Designing a nanobody against Thermobacillus ADP-ribose pyrophosphatase

Target, ADP-ribose pyrophosphatase: MNPYPDYRIAVEAIIVHEGKVLLAKRADNGAWYVPAGKAKYEETPKEAVIREVREETNLEVDSIEELHVRAFKGRKASGDFYSVMFTYLVRPGNGDIRSFRLNDEHTEYAWAGRQELGDSRYDSLLPEVRRIVANVLSSRW

Starting nanobody binder, numbered sequentially: QVQLVESGGALVQPGGSLRLSCAASGFTLNNVILRWYRQAPGKEREWVAGMDLGYGTASYEDSVKGRFTISRDDARNTVYLQMNSLKPEDTAVYYCNVLERKSYWGQGTQVTVSS

Predicted starting complex, target first:
Amino acid sequence: MNPYPDYRIAVEAIIVHEGKVLLAKRADNGAWYVPAGKAKYEETPKEAVIREVREETNLEVDSIEELHVRAFKGRKASGDFYSVMFTYLVRPGNGDIRSFRLNDEHTEYAWAGRQELGDSRYDSLLPEVRRIVANVLSSRW
Amino acid sequence: QVQLVESGGALVQPGGSLRLSCAASGFTLNNVILRWYRQAPGKEREWVAGMDLGYGTASYEDSVKGRFTISRDDARNTVYLQMNSLKPEDTAVYYCNVLERKSYWGQGTQVTVSS
């Protein structure tokens, strides 16, 4: 095994507005996620998450905080791939989400509070994402 | 206390050029994301260009790509937006924004492109 594999840089945004977090349902698999994507060549993780938030939600980032970094191994038909995931806490500009517009990568969205997060419709959220979101909703009031 | 001061806005004819400046005080422009926004009358403020000053490369909104360029002068703690081939639709108040953990805004500088 090569001890030094190539890693993709991935980013995800925990977008908070008025005590709720944005969740979005992906068009391709019907699962609920937070906005996420990959960094482009020569793009820093912060630049990538700011761009992905703009592209997927039409929101501009007004505050950003790194919450977590993790590495994982994924699988696809062409073989295994490796990623480092940067998770950011993000707030939209001036608390204004009037410009919010979900892109076509997603079919549905919700601004979920702590109570809504327990609803079975979100059972497809990955456990690690659910834990991060739950922590944000309980510790950032 | 963080302060951002934009300057360089002016009236210019179509096809002309301007260089905007964003001078920072109260912090050093080296571990922040610098962004340029603009707002035309009656429209929402829109992102124009940005750069992670830590080690990023500049990126641009499609309508300005190839015409606008971010550059920096670290000795003066200042970032520039060089605007070439200006068009009437570039008319707006241009804002400098800096994002570290939170974002900070300048007061803006007016750019007007008209005959």

The structures and binding effects below, however believable, are computed and have not been measured.

1. Do the binder replacements G56→F and L99→E disrupt predicted association with the target? Result: Yes, severely, and no reliable pose emerges. G56 only grazes target E42, T44 and E47, while L99 rests against target I50, S63 and I64. A charge beside those isoleucines is probably costly, though the bulky phenylalanine could also contribute.

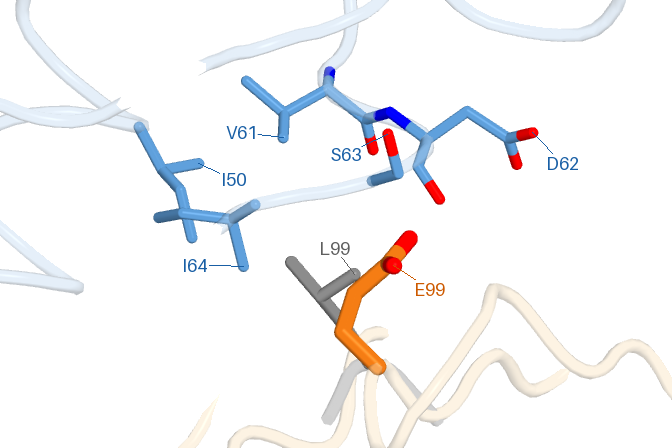
L99→E overlaid on the earlier pose near target I50 and V61–I64, with the old side chain gray, the new one orange and target residues blue. In every panel, a dashed line is a polar contact in that particular model; the discussion ignores those that don't recur across predictions.

2. Should we expect I33→T with D52→S to leave binding intact, or change it? Result: Predicted binding changes greatly for the worse, and the pose becomes uncertain. In CDR1, I33 packs against target I50; in CDR2, D52 hydrogen-bonds to target T44 and, through backbone, to E47. Either smaller side chain may fall short of its partners.

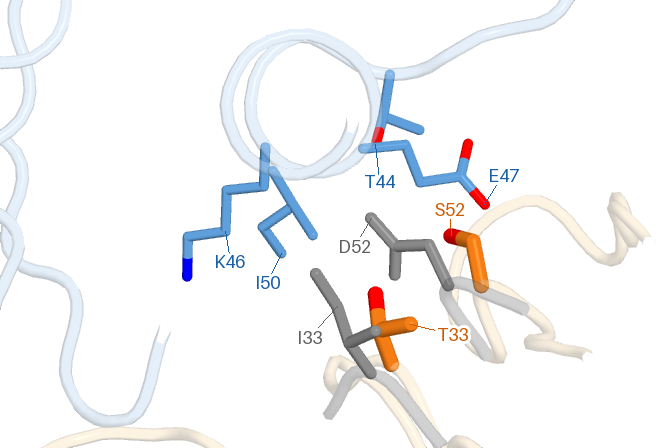
I33→T and D52→S overlaid on the earlier pose, with target T44, K46, E47 and I50.

3. Does N30→D with N31→D loosen the binder's predicted hold? Result: No, the hold becomes firmer, and both replacements enter the working design. Neither CDR1 position touches the target steadily before or after, although binder Y55 now packs against target T44. The contacts do not explain the gain, and an indirect effect of charge or loop shape is only a guess.

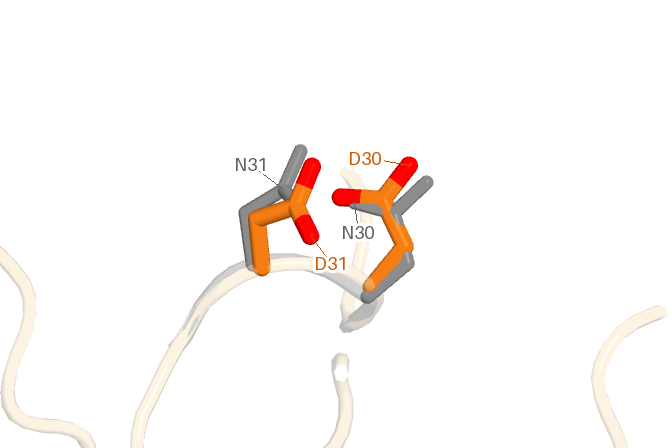
N30→D and N31→D, with no target residue near enough to draw.

4. Does L99→P cost anything in predicted binding? Result: Yes, a great deal, and the binder cannot be placed reliably. In the working design, this CDR3 leucine lies against target I50 and I64. Proline has less hydrophobic reach and constrains the backbone, so it may spoil both that packing and the shape of the loop.

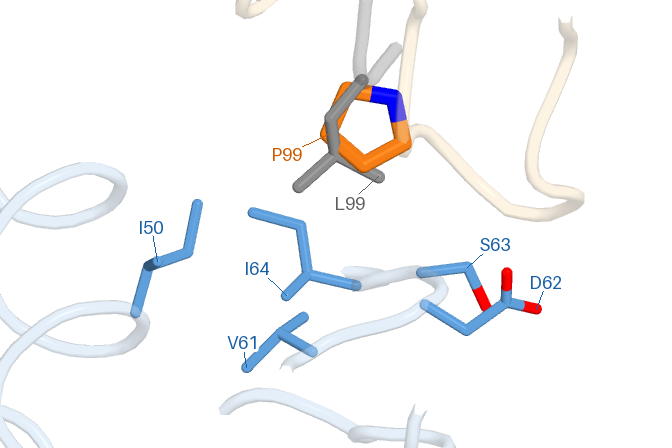
L99→P beside target I50 and V61–I64.

5. Does E100→R with K102→S disrupt modelled association? Result: Yes, badly, leaving no dependable pose. Binder E100 merely brushes target K46 and I64, and binder K102 brushes target D62 and S63, so direct contacts explain little. Charge may matter, since the pair puts a positive group near target K46 and removes one near target D62.

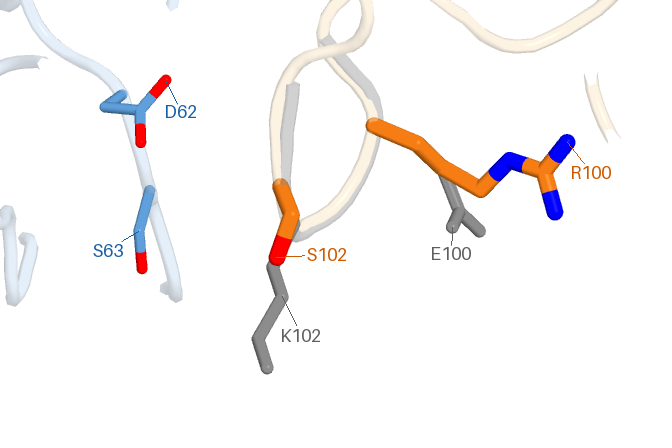
E100→R and K102→S, with target D62 and S63.

6. Should we expect R35→F to preserve binding, or change it? Result: Predicted binding becomes much worse, with no trustworthy pose. R35, in CDR1, hydrogen-bonds to the backbone of target V61, despite sitting near the like charge of target R54. Phenylalanine removes that repulsion but cannot make the bond, which suggests the bond is worth more.

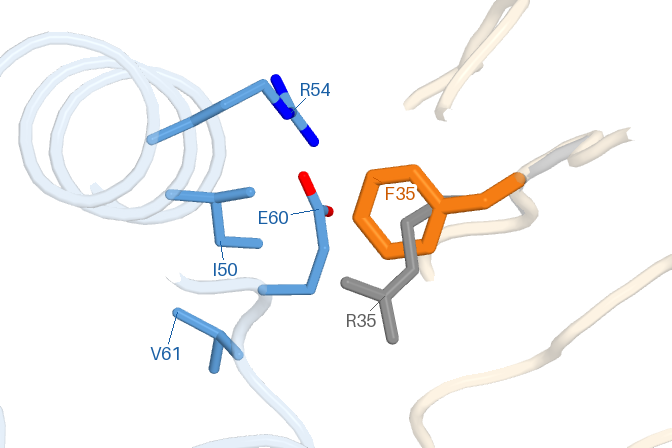
R35→F overlaid on the earlier pose, with target I50, R54, E60 and V61.

7. Does T57→V reduce the predicted hold on the target? Result: No, it tightens, and V57 joins the working design. By now the CDR2 threonine only skims target E42 and E47. Valine packs against E42, and binder Y55 gains a hydrogen bond to the same glutamate. Exchanging a hydroxyl for a methyl plausibly suits the carbon portion of E42 and helps position it for the tyrosine.

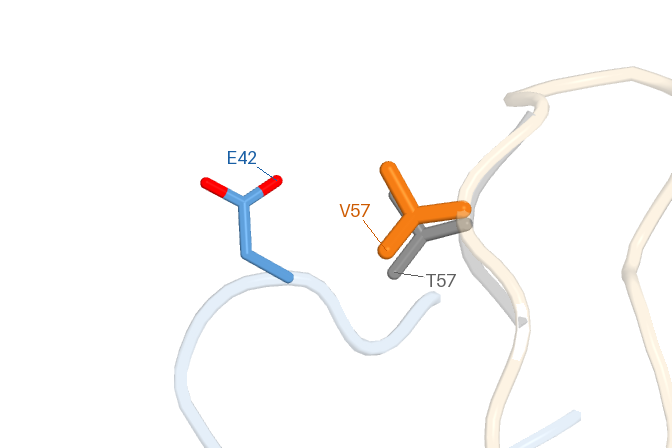
T57→V beside target E42.

8. Is any predicted binding lost with L99→Y and S103→T? Result: Yes, much of it, along with any clear pose. Binder L99 contacts target I50 and I64, while S103 pairs backbone to backbone with target D62 and adds another hydrogen bond to it. The aromatic ring or threonine's extra methyl could crowd this target strand; the round cannot tell us which.

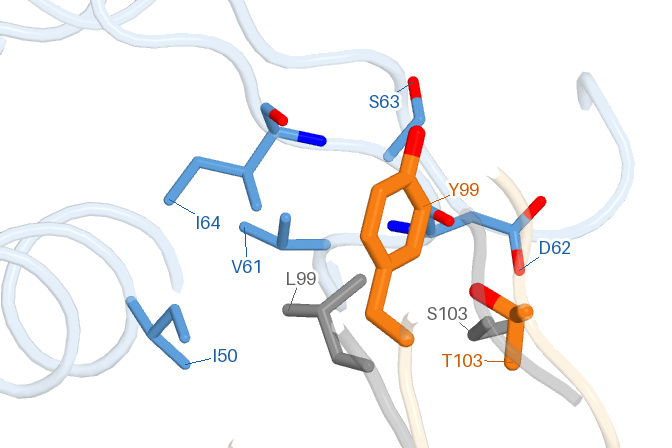
L99→Y and S103→T overlaid on the earlier pose, with target I50 and V61–I64.

9. Do R35→L and Y55→W disrupt predicted association? Result: Yes, heavily, and the pose is unresolved. Leucine cannot reproduce the bond from binder R35 to the target V61 backbone. Tryptophan is bulkier than Y55, which lies against target E42 and T44, and lacks its hydroxyl for bonding to E42. Either loss could be responsible.

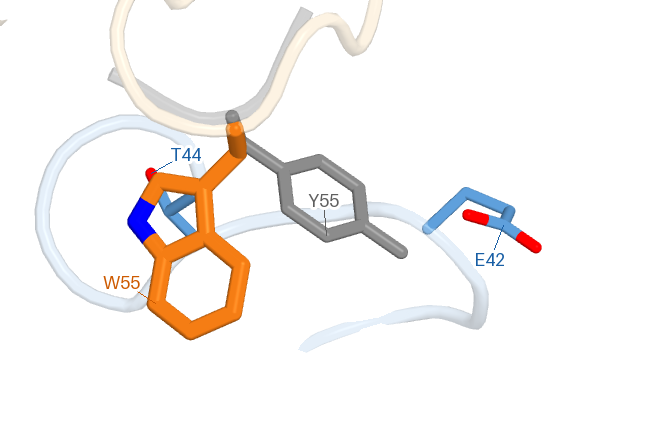
Y55→W overlaid on the earlier pose, with target E42 and T44.

10. Should G54→K with Y55→F leave predicted binding as it is? Result: It falls sharply. Binder position 54 makes no lasting target contact as glycine or lysine. F55 still packs against target T44, but both the packing and the hydrogen bond with target E42 disappear. The missing hydroxyl is a natural suspect, although lysine might also alter the CDR2 loop.

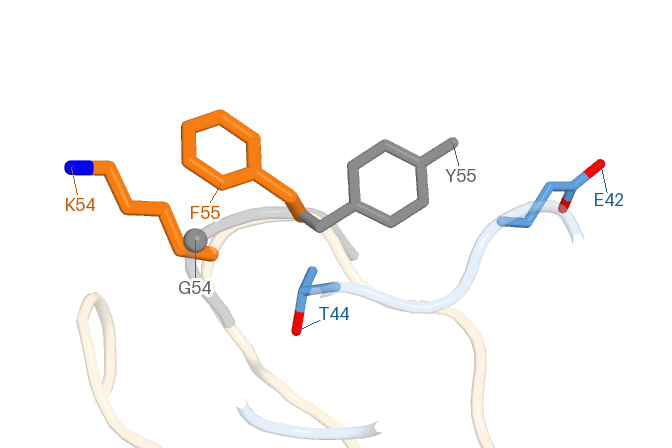
G54→K and Y55→F, with target E42 and T44.

11. Does L99→F with S103→D weaken the modelled hold? Result: Yes, greatly, and no convincing pose remains. Phenylalanine is hydrophobic but may fit poorly where leucine meets target I50 and I64. Aspartate puts a negative charge where binder S103 hydrogen-bonds to the acidic target D62. Both are plausible causes.

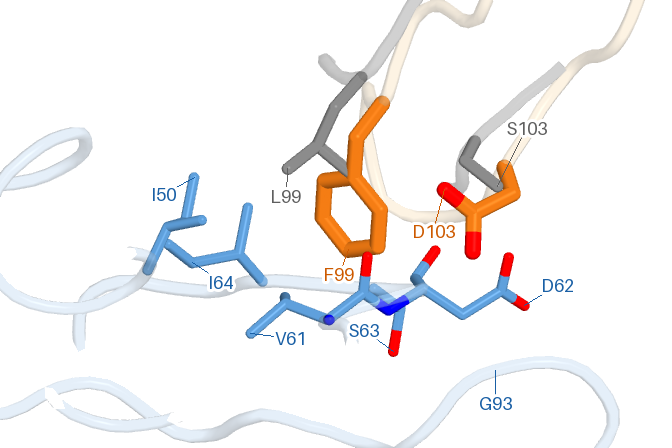
L99→F and S103→D overlaid on the earlier pose, with target I50, V61–I64 and G93.

12. Does D52→N carry a cost in predicted binding? Result: Yes, a large one. Asparagine removes the like-charge pairing with target E47 and still packs against it, but loses the hydrogen bonds to target T44 and E47. Binder Y55 also lets go of target E42, and a new backbone hydrogen bond between binder E100 and target K46 does not compensate. Aspartate appears to organize the CDR2 contacts, which fits round 2 as well.

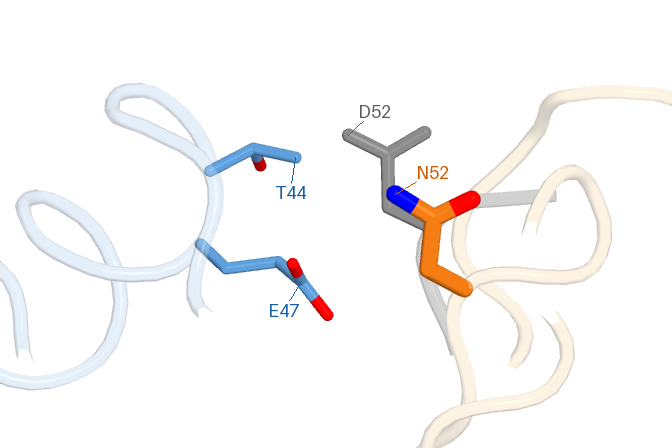
D52→N beside target T44 and E47.

13. Do Y55→H and L99→M disrupt computed association? Result: Yes, markedly, with no credible pose. Histidine may be too short to bond to target E42 as Y55 does, and flexible methionine may fit target I50 and I64 less snugly than branched leucine. Their effects cannot be separated here.

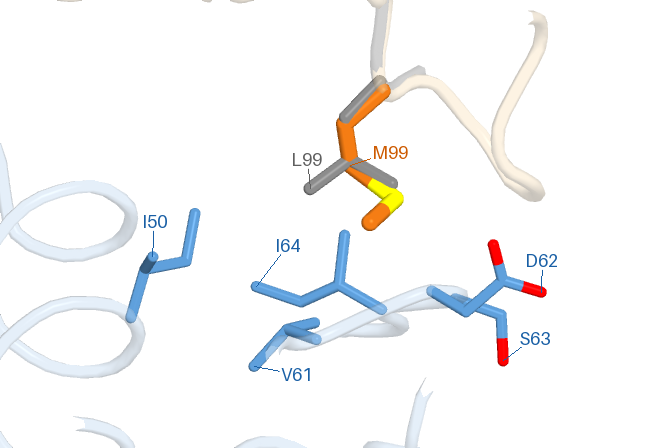
L99→M overlaid on the earlier pose, with target I50 and V61–I64.

14. Should we expect G54→S with R101→K to leave binding intact, or change it? Result: Predicted binding changes for the better, and the working design takes both. Binder S54, like the glycine, has no steady target contact, and K101 keeps the arginine's backbone-to-backbone hydrogen bond with target I64. These unchanged contacts leave the gain unexplained, and neither replacement can be credited alone.

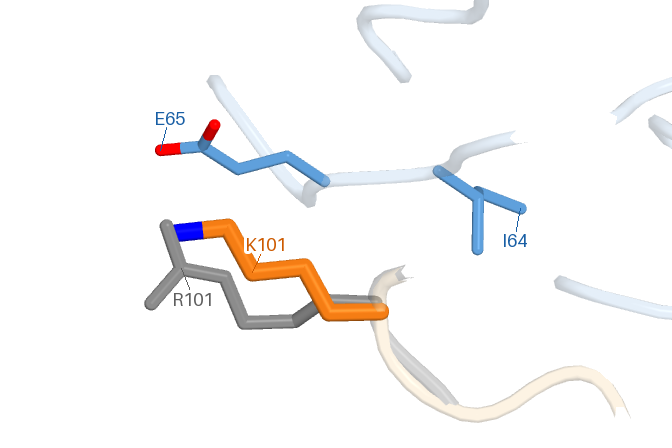
R101→K beside target I64 and E65.

15. Does R35→Y with K102→Y reduce the predicted hold? Result: Yes, drastically, and the binder's placement becomes doubtful. Tyrosine has a hydroxyl, but probably cannot present it to the target V61 backbone as R35 presents its donors. Binder K102 hardly contacts target D62 and S63, though losing its charge could add to the damage.

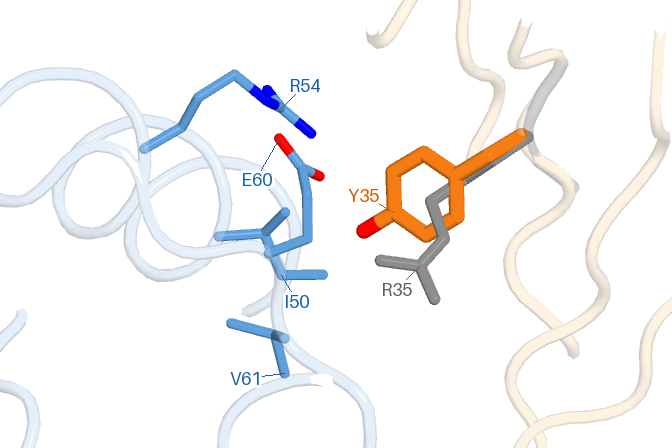
R35→Y overlaid on the earlier pose, with target I50, R54, E60 and V61.

16. Do K101→H and K102→L cost any predicted binding? Result: Yes, the loss is steep, and no firm pose is found. Binder K101 bonds to target I64 through backbone atoms that histidine also has, and K102 is only marginally in contact with target D62 and S63. Removing two positive charges near the acidic target D62 and E65 may be the trouble.

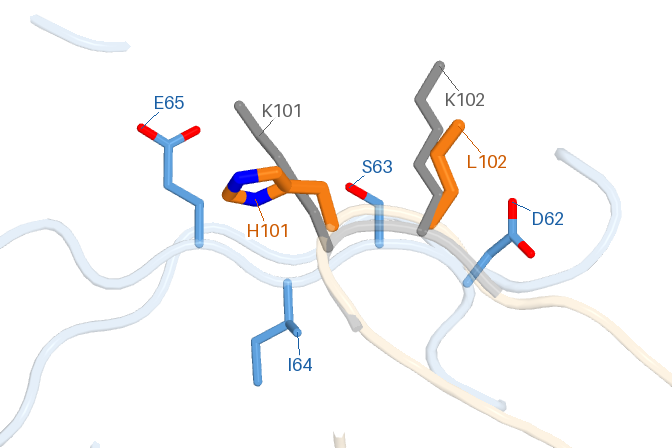
K101→H and K102→L, with target D62–E65.

17. Do R35→I and L99→R disrupt predicted association? Result: Yes, profoundly, leaving the pose undetermined. Isoleucine offers no side-chain donor for the target V61 backbone, and arginine brings a long, charged group to where L99 meets target I50, S63 and I64. Either could suffice, since rounds 4 and 6 show that each position is sensitive by itself.

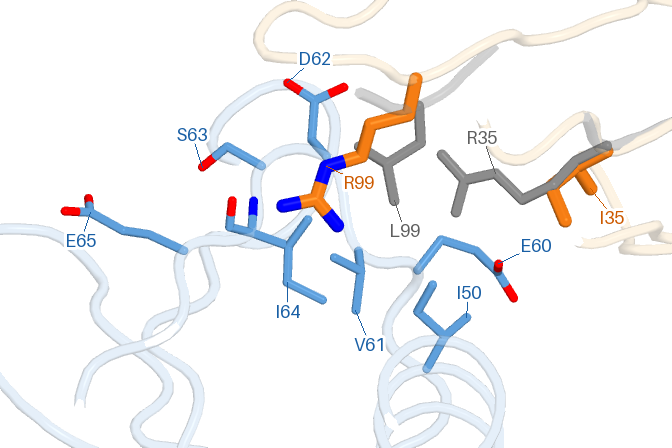
R35→I and L99→R overlaid on the earlier pose, with target I50 and E60–E65.

18. Should we expect binding to stay the same with I33→N and K102→H? Result: No, it is predicted to be far weaker, without a reliable pose. Binder I33 now packs against target K46, and polar asparagine may substitute poorly, as threonine may have in round 2. Histidine also gives up most of K102's charge at the fringe of target D62 and S63, so the cause stays open.

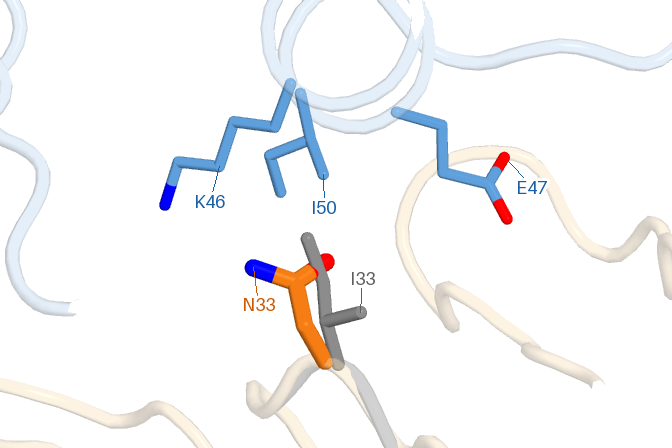
I33→N overlaid on the earlier pose, with target K46, E47 and I50.

The best design overall carries N30→D, N31→D, G54→S, T57→V and R101→K. It is predicted to bind far better than the starting nanobody, with a confidently modelled interface.

Final sequence: QVQLVESGGALVQPGGSLRLSCAASGFTLDDVILRWYRQAPGKEREWVAGMDLSYGVASYEDSVKGRFTISRDDARNTVYLQMNSLKPEDTAVYYCNVLEKKSYWGQGTQVTVSS

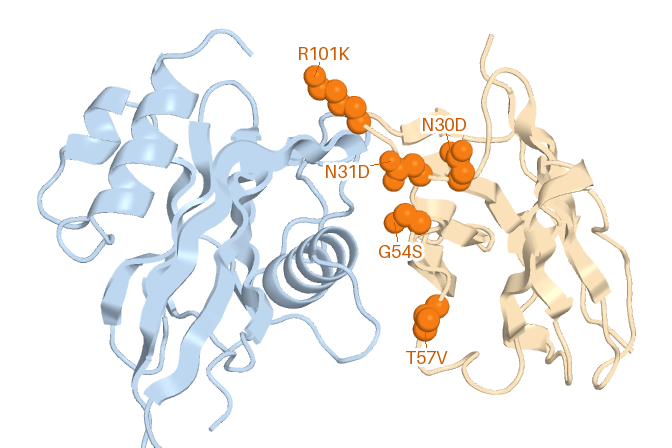
The whole final complex, with the target pale blue, the binder pale orange and side chains that differ from the start as orange spheres.

Along the target's D62–I64 strand, the predictions favor backbone pairing from binder K101 and S103, with the small serine also bonding to target D62. They favor leucine at binder position 99 against target I50 and I64, and arginine at 35 to reach the target V61 backbone. Binder framework residues Y37 and W47 meet target E60 and R54, respectively, but are never varied.

Around target E42–E47, the predictions favor a binder with aspartate at 52 for hydrogen bonding, tyrosine at 55 for its ring and hydroxyl, valine at 57 for packing, and hydrophobic isoleucine at 33. Binder D30 with D31, and S54 with K101, are favored as pairs, for reasons the contacts do not reveal.

The predictions argue against removing binder R35 or D52 merely because a like charge lies nearby, and against proline at 99. Other replacements at 99, changes at 33, 55 or 103, and loss of positive charge at 101 or 102 also look unfavorable, although that evidence comes only from paired replacements.